Target, a DUF2195 family protein from Vibrio: MKFKFLTLLMFVSLNLNAGDTTVETFVHAVYTYGRDTGQAENMLVVKVSNPVQGCEDGFYISPEDNRTNSGFSSLLLSAFHANSKVYFAAYTHDLKIGQHCKAHSIGLVR

Starting antibody Fv: VH: EVQLVESGGGLIQPGGSLRLSCVVSGFTISTYRMSWIRQAPGKGLEWVSVILSDGNIHYADSVKGRFTISRDSSQNTLYLQMNSLRAEDTAVYYCARLSTIENAWGQGTLVTVSS VL: DIQMTQSPSPLSASVGDRVTITCQASQDIIFFLNWYQQKPGKAPKLLIHDAIHLEAGVPSRFSGSGSGTDFTFTISSLQPEDIATYYCQQSYSDSLTFGGGTKVEIK

Here is the predicted structure of the unmutated complex.
């Protein structure tokens, strides 16, 4: 039983080791930071309803990506209000800040 | 209900060894990062070690080479093997799940290293 | 490891006073800093995550601010039940280091 569960988690971990993770979950919280917060300015931080292995503190959208693509904040806001399932694709090895994974794409799903 | 219960503390002479245990309930230990934090009498909190959910491990510089963190998913238990103990290792040792969504701590177990 | 320096320690104040505690990181940690409260004989309790976000059930008199290397924790009107030691802790790295703590006392 536990070996089967560990093997399944290791398979998911091996997929994460391929540079990306994908998950469908629900948005618990979305934070953004205003001017004069230095590197935090325009970063989006997302907390999800179920912790994701390797991304245990959630996800972030970089200030540059959020600034250049308003779709990130729009989709996250819509998902939060509608309590809609959200797809995240994120980097799991490089570009992490602690256990916050950098998301490179998000989407609403049903 | 989430619970973390430490045990294995006690009095030991310098150079000795102890193994701390933390039995968790209400969650599966391997799905969360797990940490040891210690607090010397009258002093502040000191992070000691973490094992991430993927199995990666980090140690504070003060304990590297002497302490080993591990977990046993079948017993839902976190361990800290402490070797070559020194007087400055005297502290209450806490087991913690340090997550901004679900932060949880045990009650601590006292380790005293004294001649 | 990232060093976290807290001040003042200790701190005495009267009920109703505004209390301010600072925390300085040895490197830029963006805003990945948490604040904990520890009462005597108890395990620490998380109050604020990611510099500014109050945990559920935490009174609104508590607040956090800052980013980069300099962070501030504020109690807008000190209450008797706020007697505790307060710690900052960074989660920017996997080495989850704490500040030295600030003991808050009622004078």
């Amino acid at each position: 039983m536990k070996f089967k569960f560990l093997t399944l988690l290791m398979f998911v971990s091996l997929n994460l080791n391929a540079g990306d993770t994908t998950v469908e979950t629900f948005v618990h919280a979305v934070y953004t930071y205003g001017r004069d917060t230095g590197q935090a300015e325009n970063m989006l931080v997302v907390k999800v309803s179920n912790p994701v292995q390797g991304c245990e503190d959630g996800f972030y959208i970089s200030p540059e990506d959020n600034r250049t693509n308003s779709g990130f904040s729009s989709l996250l806001l819509s998902a939060f209000h509608a309590n809609s399932k959200v797809y995240f694709a994120a980097y799991t090895h490089d570009l992490k800040i602690g256990q916050h994974c950098k998301a490179h794409s998000i989407g609403l799903v049903r | 209900e989430v619970q973390l219960v430490e045990s294995g503390g006690g009095l030991i002479q310098p150079g000795g060894s102890l193994r701390l245990s933390c039995v968790v309930s209400g969650f599966t230990i391997s799905t969360y990062r797990m940490s040891w934090i210690r607090q010397a009498p009258g002093k502040g909190l000191e992070w000691v070690s973490v094992i991430l959910s993927d199995g990666n491990i980090h140690y504070a510089d003060s304990v590297k080479g002497r302490f080993t963190i591990s977990r046993d998913s079948s017993q839902n238990t976190l361990y800290l093997q402490m070797n070559s103990l020194r007087a400055e290792d005297t502290a209450v040792y806490y087991c913690a799940r340090l997550s901004t969504i679900e932060n949880a701590w045990g009650q601590g177990t006292l380790v005293t290293v004294s001649s | 490891d990232i060093q976290m320096t807290q001040s003042p320690s200790p701190l005495s104040a009267s009920v109703g006073d505004r209390v301010t505690i600072t925390c300085q990181a040895s490197q830029d940690i963006i805003f990945f800093l948490n604040w904990y409260q520890q009462k005597p004989g108890k395990a620490p309790k998380l109050l604020i995550h990611d510099a500014i976000h109050l945990e559920a059930g935490v009174p609104s008199r508590f607040s956090g601010s800052g980013s980069g290397t300099d962070f501030t924790f504020t109690i807008s009107s000190l209450q008797p039940e706020d007697i505790a030691t307060y710690y900052c802790q960074q989660s920017y790295s996997d080495s989850l280091t704490f500040g030295g703590g600030t003991k808050v006392e009622i004078k």

The site on the target comprised strand residues Y31, V45, K47 and V48 and loop residues from Y33 to M43, P51 to G58 and T92 to H100. At the start, the heavy chain faced mainly P51, Q53 and the acidic pair E56 and D57. The light chain covered Y31 to K47 and reached the loop from I97 to H100. Numbering was sequential along each chain, not by an antibody scheme.

All structures and changes in binding were computed, not measured. Each candidate was built on and compared with the reference, the best design up to that point.

## Candidate 1

Light-chain F31Y+D50G+I52Q altered the residues around target Y33. F31 had packed against target Y33, A40, M43 and V45, and I52 against Y33. D50 had made a backbone hydrogen bond with Y33 and a salt bridge with target K47.

The model suggested that these mutations hindered recognition of the target, and the reference stayed. The new tyrosine kept only Y33 and A40, while G50 and Q52 merely grazed Y33. Losing both the salt bridge and nonpolar packing probably hurt, though the effects could not be separated.

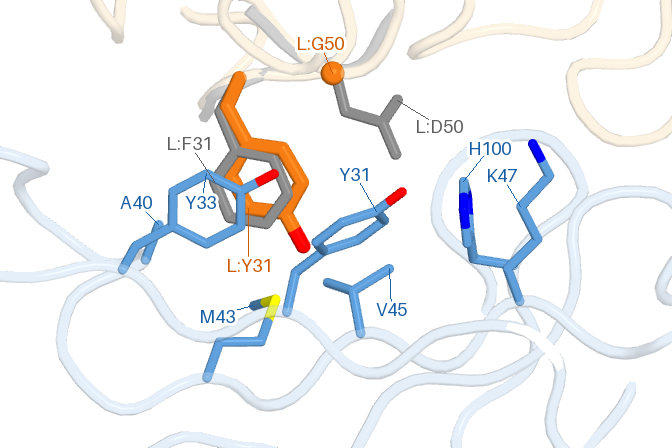
Light-chain F31Y and D50G near target Y33, A40, M43, V45 and K47, with old side chains in gray, new ones in orange and target residues in blue. Dashes in these pictures mark polar contacts in a single prediction; a bond that most other predictions lack is treated as absent in the text.

## Candidate 2

Light-chain I30Q+F32D+D50W again replaced the partner of target K47. I30 had rested on target Q39 and A40, and F32 on target I97 and H100.

This candidate was predicted to underperform the reference by a wide margin and was dropped. It could not be placed on the target with confidence, so no new contacts could be read. Making two hydrophobic residues polar while exchanging a small acid for a bulky ring plausibly disrupted the fit.

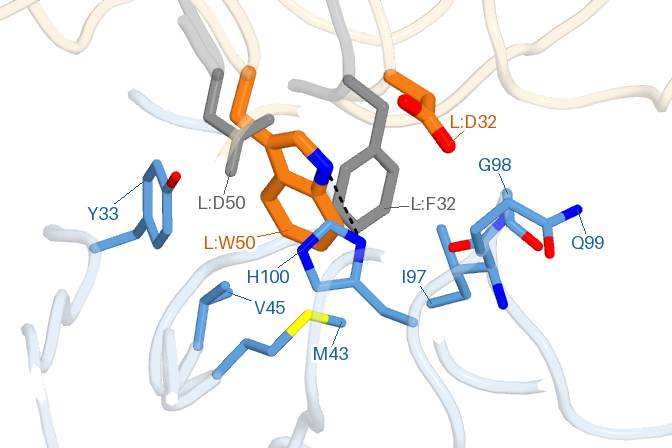
Light-chain D50W and F32D with target Y33, M43, V45, I97 and H100.

## Candidate 3

Heavy-chain L52M+S53R changed CDR-H2. L52 had packed on target Q99. S53 had hydrogen-bonded to target Q53 and E56 through backbone contacts, with a further bond and packing at E56.

Against the reference, the pair was computed to be worse and was not kept. M52 touched E56 and Q99. R53 bonded to the backbone of target P51 and lay against V52 and Q53, but retained only the backbone bond with E56 and formed no salt bridge. Arginine may have been too long to use the nearby acid, although methionine could have shared the blame.

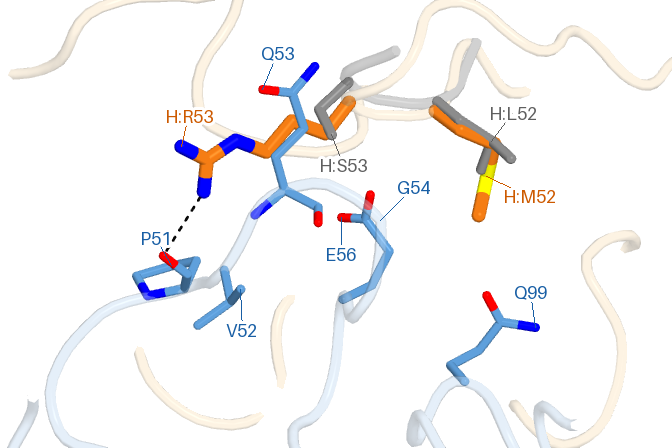
Heavy-chain S53R and L52M with target P51, V52, Q53, E56 and Q99.

## Candidate 4

Heavy-chain T31S removed a methyl group from a CDR-H1 residue that had no stable contact with the target.

The mutation made the binder stickier in the prediction, and this candidate became the reference. S31 itself only brushed target Q53 and E56. Elsewhere, heavy-chain S99 gained a hydrogen bond to the E56 backbone and heavy-chain T100 bonded to target D57, while heavy-chain S53 lost its backbone bonds with Q53 and E56. The benefit seemed indirect, perhaps because the smaller side chain let CDR-H3 settle against the acidic loop.

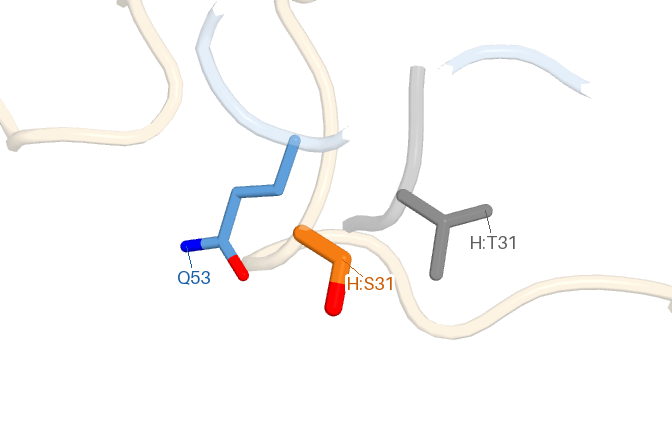
Heavy-chain T31S beside target Q53.

## Candidate 5

Light-chain S91D put an acid in CDR-L3, where serine had been in marginal contact with target D57, I97, G98 and H100.

Predicted affinity fell relative to the reference, which was retained. D91 sat close to the like charge of target D57, and the salt bridge between heavy-chain R33 and D57 disappeared. Repulsion was the likely cause, and a new bridge from heavy-chain R97 to target E56 did not make up for it.

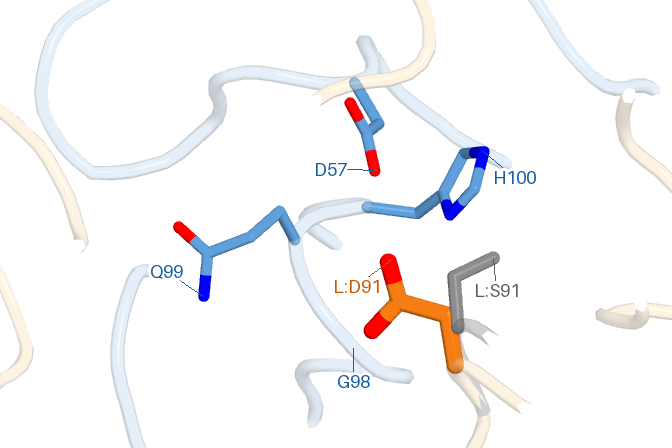
Light-chain S91D with target D57, G98, Q99 and H100.

## Candidate 6

Light-chain F31Y, this time alone, added a hydroxyl to the ring that had packed on target Y33, A40, M43 and V45.

The model indicated poorer recognition of the target, so the mutation was discarded. The tyrosine lay against Y33 and T37, away from the nonpolar A40, M43 and V45. Light-chain H49 also lost its packing on target Y31, and light-chain H53 its hydrogen bond to target Y33. The hydroxyl probably suited the hydrophobic patch poorly, displacing the ring and disturbing its neighbors.

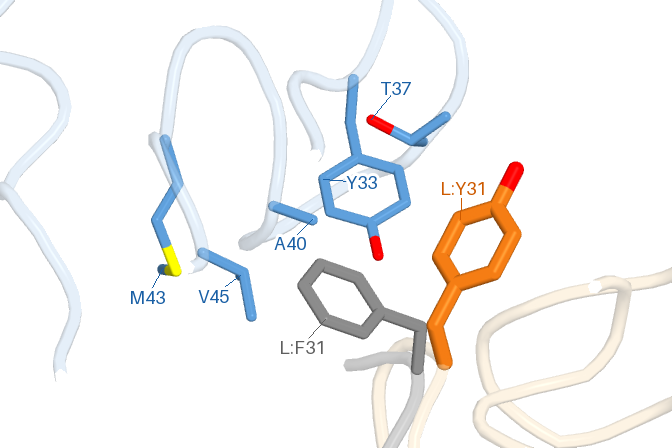
Light-chain F31Y with target Y33, T37, A40, M43 and V45.

## Candidate 7

Heavy-chain S53G removed a side chain from CDR-H2. In the current reference, this serine had packed on target Q53 and bonded to the backbone of target G54.

The candidate was predicted to perform about like the reference and did not replace it. G53 hardly reached target E56, but heavy-chain S31 now packed on Q53 and heavy-chain R97 on target P51. The serine appeared dispensable in this setting, possibly because other residues compensated.

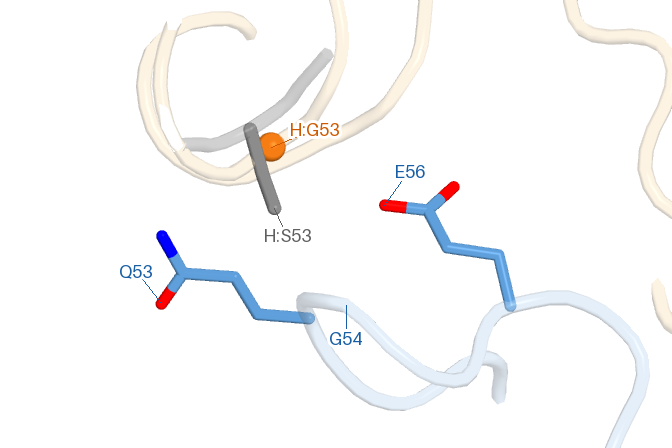
Heavy-chain S53G with target Q53, G54 and E56.

## Candidate 8

Heavy-chain L52Y+S99N was combined with light-chain S91D. L52 had by now only skimmed target Q99, S99 had bonded to the backbone of target E56, and S91 had lain loosely near target D57.

The computed comparison came out worse, leaving the reference unchanged. Y52 packed on E56 and Q99 and hydrogen-bonded to Q99, and N99 preserved the bond to the E56 backbone. However, D91 again approached D57, which lost a hydrogen bond from heavy-chain T100. Since S91D had been unfavorable alone, it was the main suspect, and the value of the other two mutations remained unresolved.

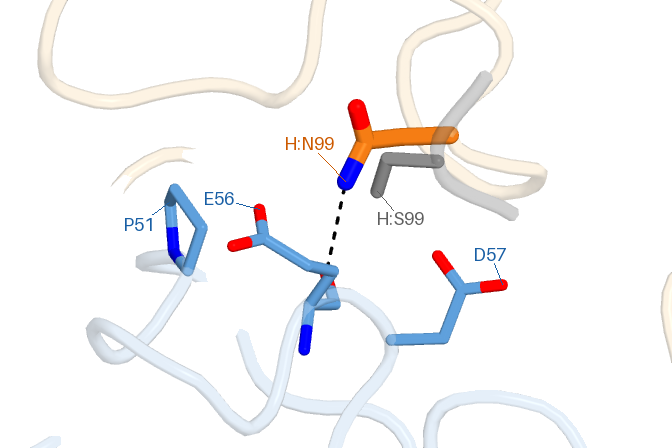
Heavy-chain S99N with target P51, E56 and D57.

## Candidate 9

Light-chain S91N placed a neutral amide at the serine that had lightly touched target D57, I97, G98 and H100.

The modelled binder was no more or less sticky, and the reference stood. N91 formed a hydrogen bond to D57 without a clear benefit. Because asparagine is about the size of aspartate, this result pointed to charge rather than bulk as the problem with S91D.

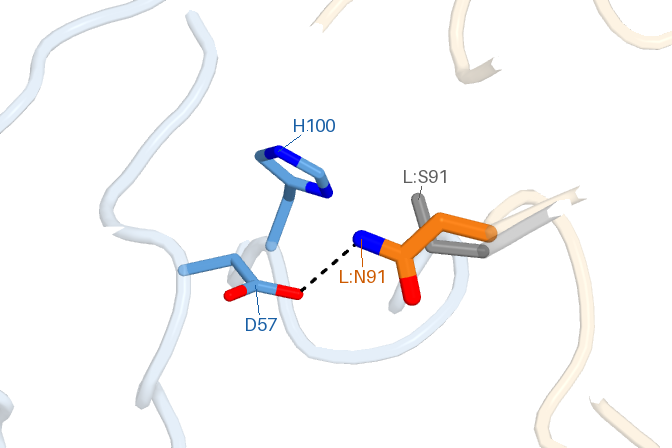
Light-chain S91N with target D57 and H100.

## Candidate 10

Heavy-chain L52Y was paired with light-chain F31I. L52 had scarcely reached target Q99, whereas F31 had covered target Y33, A40, M43 and V45.

Predicted affinity improved, and both mutations entered the reference. Y52 packed on Q99, heavy-chain S53 recovered its backbone bonds with target Q53 and E56, and heavy-chain D54 came to rest on Q53. I31 kept only Y33 and A40, so contact from this position to M43 and V45 was not essential. The larger tyrosine may have seated CDR-H2 better while isoleucine kept its patch nonpolar, but neither mutation was tested alone.

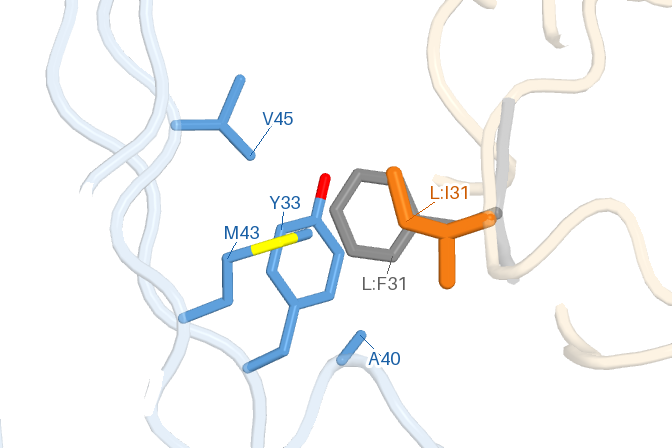
Light-chain F31I with target Y33, A40, M43 and V45.

## Candidate 11

Heavy-chain S53D was paired with light-chain F32Y. S53 had hydrogen-bonded to target Q53 and E56, and F32 had packed against target M43, I97 and H100.

The model suggested that the pair hindered recognition, and it was set aside. D53 bonded to Q53 but brought a negative charge close to E56, while Y32 kept I97 and H100 and lost M43. Either could explain the result, as they resembled the earlier effects of an acid beside D57 and a hydroxyl near M43.

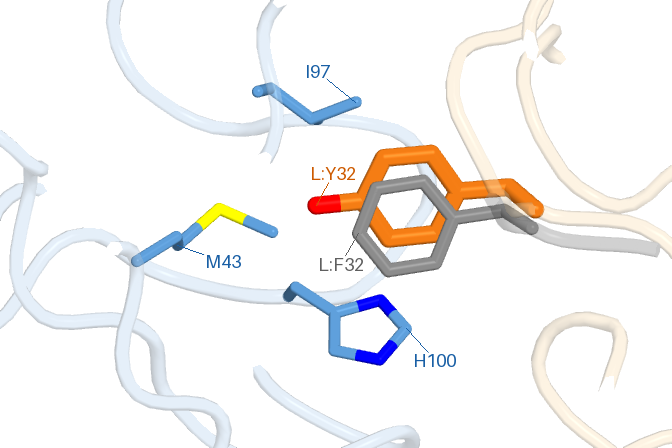
Light-chain F32Y with target M43, I97 and H100.

## Candidate 12

Heavy-chain D54L accompanied light-chain I52P+D94N. D54 had packed on target Q53, I52 had packed on target Y33, and D94 had hydrogen-bonded to target Q99.

This candidate was predicted to outperform the reference and replaced it. L54 packed on both Q53 and G54 of the target, and heavy-chain S30 and S53 gained hydrogen bonds with the same loop. N94 kept the bond to Q99, while P52 had little contact with Y33. Removing two negative charges may have eased the approach to a site containing E56 and D57, and leucine added nonpolar contact. No single mutation could be credited.

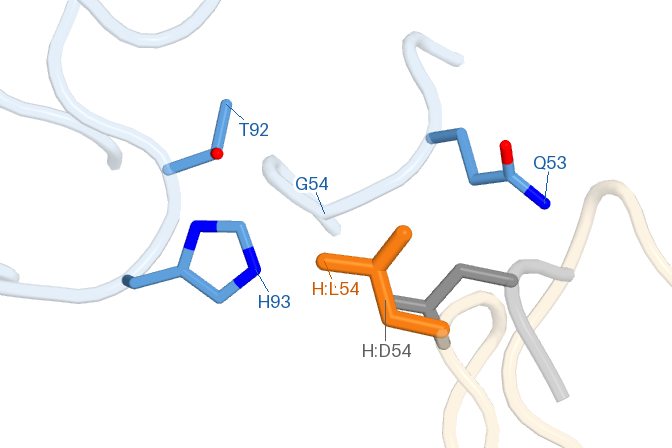
Heavy-chain D54L with target Q53, G54, T92 and H93.

## Candidate 13

Heavy-chain L54D and light-chain I31F+N94D restored three starting residues. L54 had rested on target Q53 and G54, I31 on target Y33 and A40, and N94 had bonded to target Q99.

The computed outcome was far worse than the reference, so the reversions were rejected. F31 regained M43 and V45, but neither aspartate held a stable target contact, and heavy-chain S30 and S53 lost backbone bonds with Q53. This supported the three replacements as a group and fitted a penalty for added negative charge. It also showed that broader packing at one position did not ensure a better prediction.

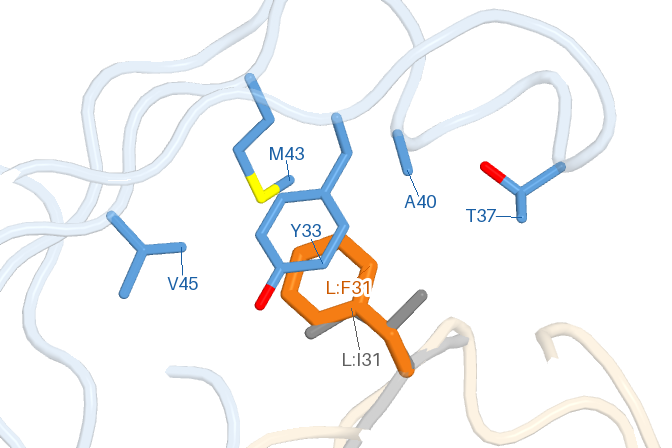
Light-chain I31F with target Y33, T37, A40, M43 and V45.

## Candidate 14

Light-chain I30T+D50G shortened two side chains. I30 had packed on target Q39 and A40, and D50 had paired with target K47 and made a backbone bond with target Y33.

The modelled binder became much less sticky, and the reference was kept. T30 only grazed Q39, which also lost its hydrogen bond from light-chain D28. G50 preserved the backbone bond but could not form the salt bridge. Light-chain E55 paired with K47 instead, apparently without offsetting the combined losses.

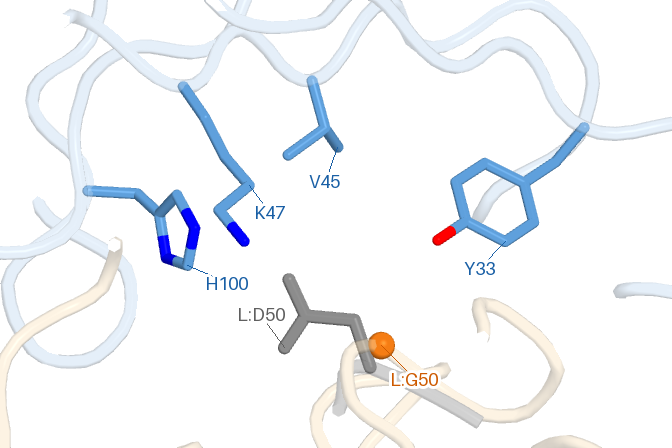
Light-chain D50G with target Y33, V45, K47 and H100.

## Candidate 15

Heavy-chain S99K introduced a long, positive side chain into CDR-H3, where serine had bonded to the backbone of target E56.

Predicted affinity dropped sharply, and the mutation was not adopted. K99 paired with neither E56 nor D57 and only brushed target S49. Heavy-chain T100 lost its bonds to D57, and heavy-chain R33 its packing on E56. Lysine probably did not fit a space where serine, and earlier asparagine, could reach the target backbone.

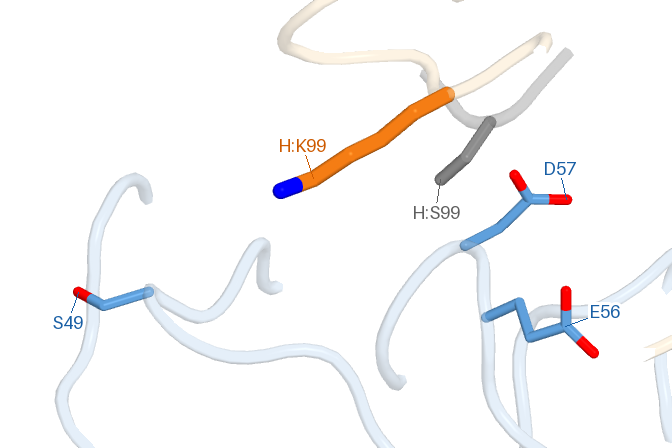
Heavy-chain S99K with target S49, E56 and D57.

## The resulting design

Candidate 12 was the best overall, carrying heavy-chain T31S+L52Y+D54L and light-chain F31I+I52P+D94N. It was predicted to bind far better than the starting antibody, with a confidently modelled interface.

Its sequence: VH: EVQLVESGGGLIQPGGSLRLSCVVSGFTISSYRMSWIRQAPGKGLEWVSVIYSLGNIHYADSVKGRFTISRDSSQNTLYLQMNSLRAEDTAVYYCARLSTIENAWGQGTLVTVSS VL: DIQMTQSPSPLSASVGDRVTITCQASQDIIIFLNWYQQKPGKAPKLLIHDAPHLEAGVPSRFSGSGSGTDFTFTISSLQPEDIATYYCQQSYSNSLTFGGGTKVEIK

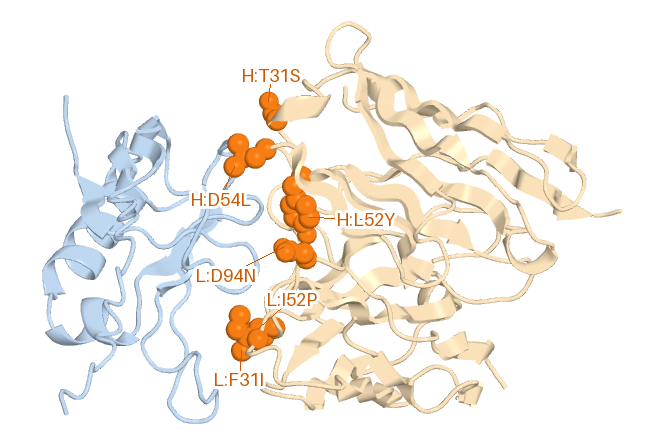
The whole final complex, with the target in pale blue, the binder in pale orange and side chains that differ from the start as orange spheres.

## What the predictions favored

At target E56 and D57, the predictions favored the existing salt bridge from heavy-chain R33 to D57 and hydrogen bonds from short polar residues, heavy-chain S53, S99 and T100, although glycine was tolerated at 53. Serine was preferred to threonine at heavy-chain 31. The best design also had heavy-chain Y52 against target E56 and Q99, heavy-chain L54 against target Q53 and G54, and neutral light-chain N94 bonded to Q99, all adopted in combinations.

Across target Y33, Q39, A40, M43, I97 and H100, the predictions favored hydrophobic side chains at light-chain 30, 31 and 32, finally isoleucine, isoleucine and phenylalanine. Light-chain H49 and H53 held target Y31 and Y33 and were never mutated. Light-chain D50 supplied an acid with a complementary partner in target K47, and every candidate that replaced it fared worse, though always alongside other mutations.

The clearest things to avoid were aspartate at light-chain 91, tyrosine at light-chain 31 and lysine at heavy-chain 99, each unfavorable alone. Combined mutations also argued against aspartate or arginine at heavy-chain 53, acids at heavy-chain 54 and light-chain 94, and polar replacements at light-chain 30 and 32. Near the target's acidic loop, the predictions disfavored added negative charge, and long positive side chains that found no partner did not help.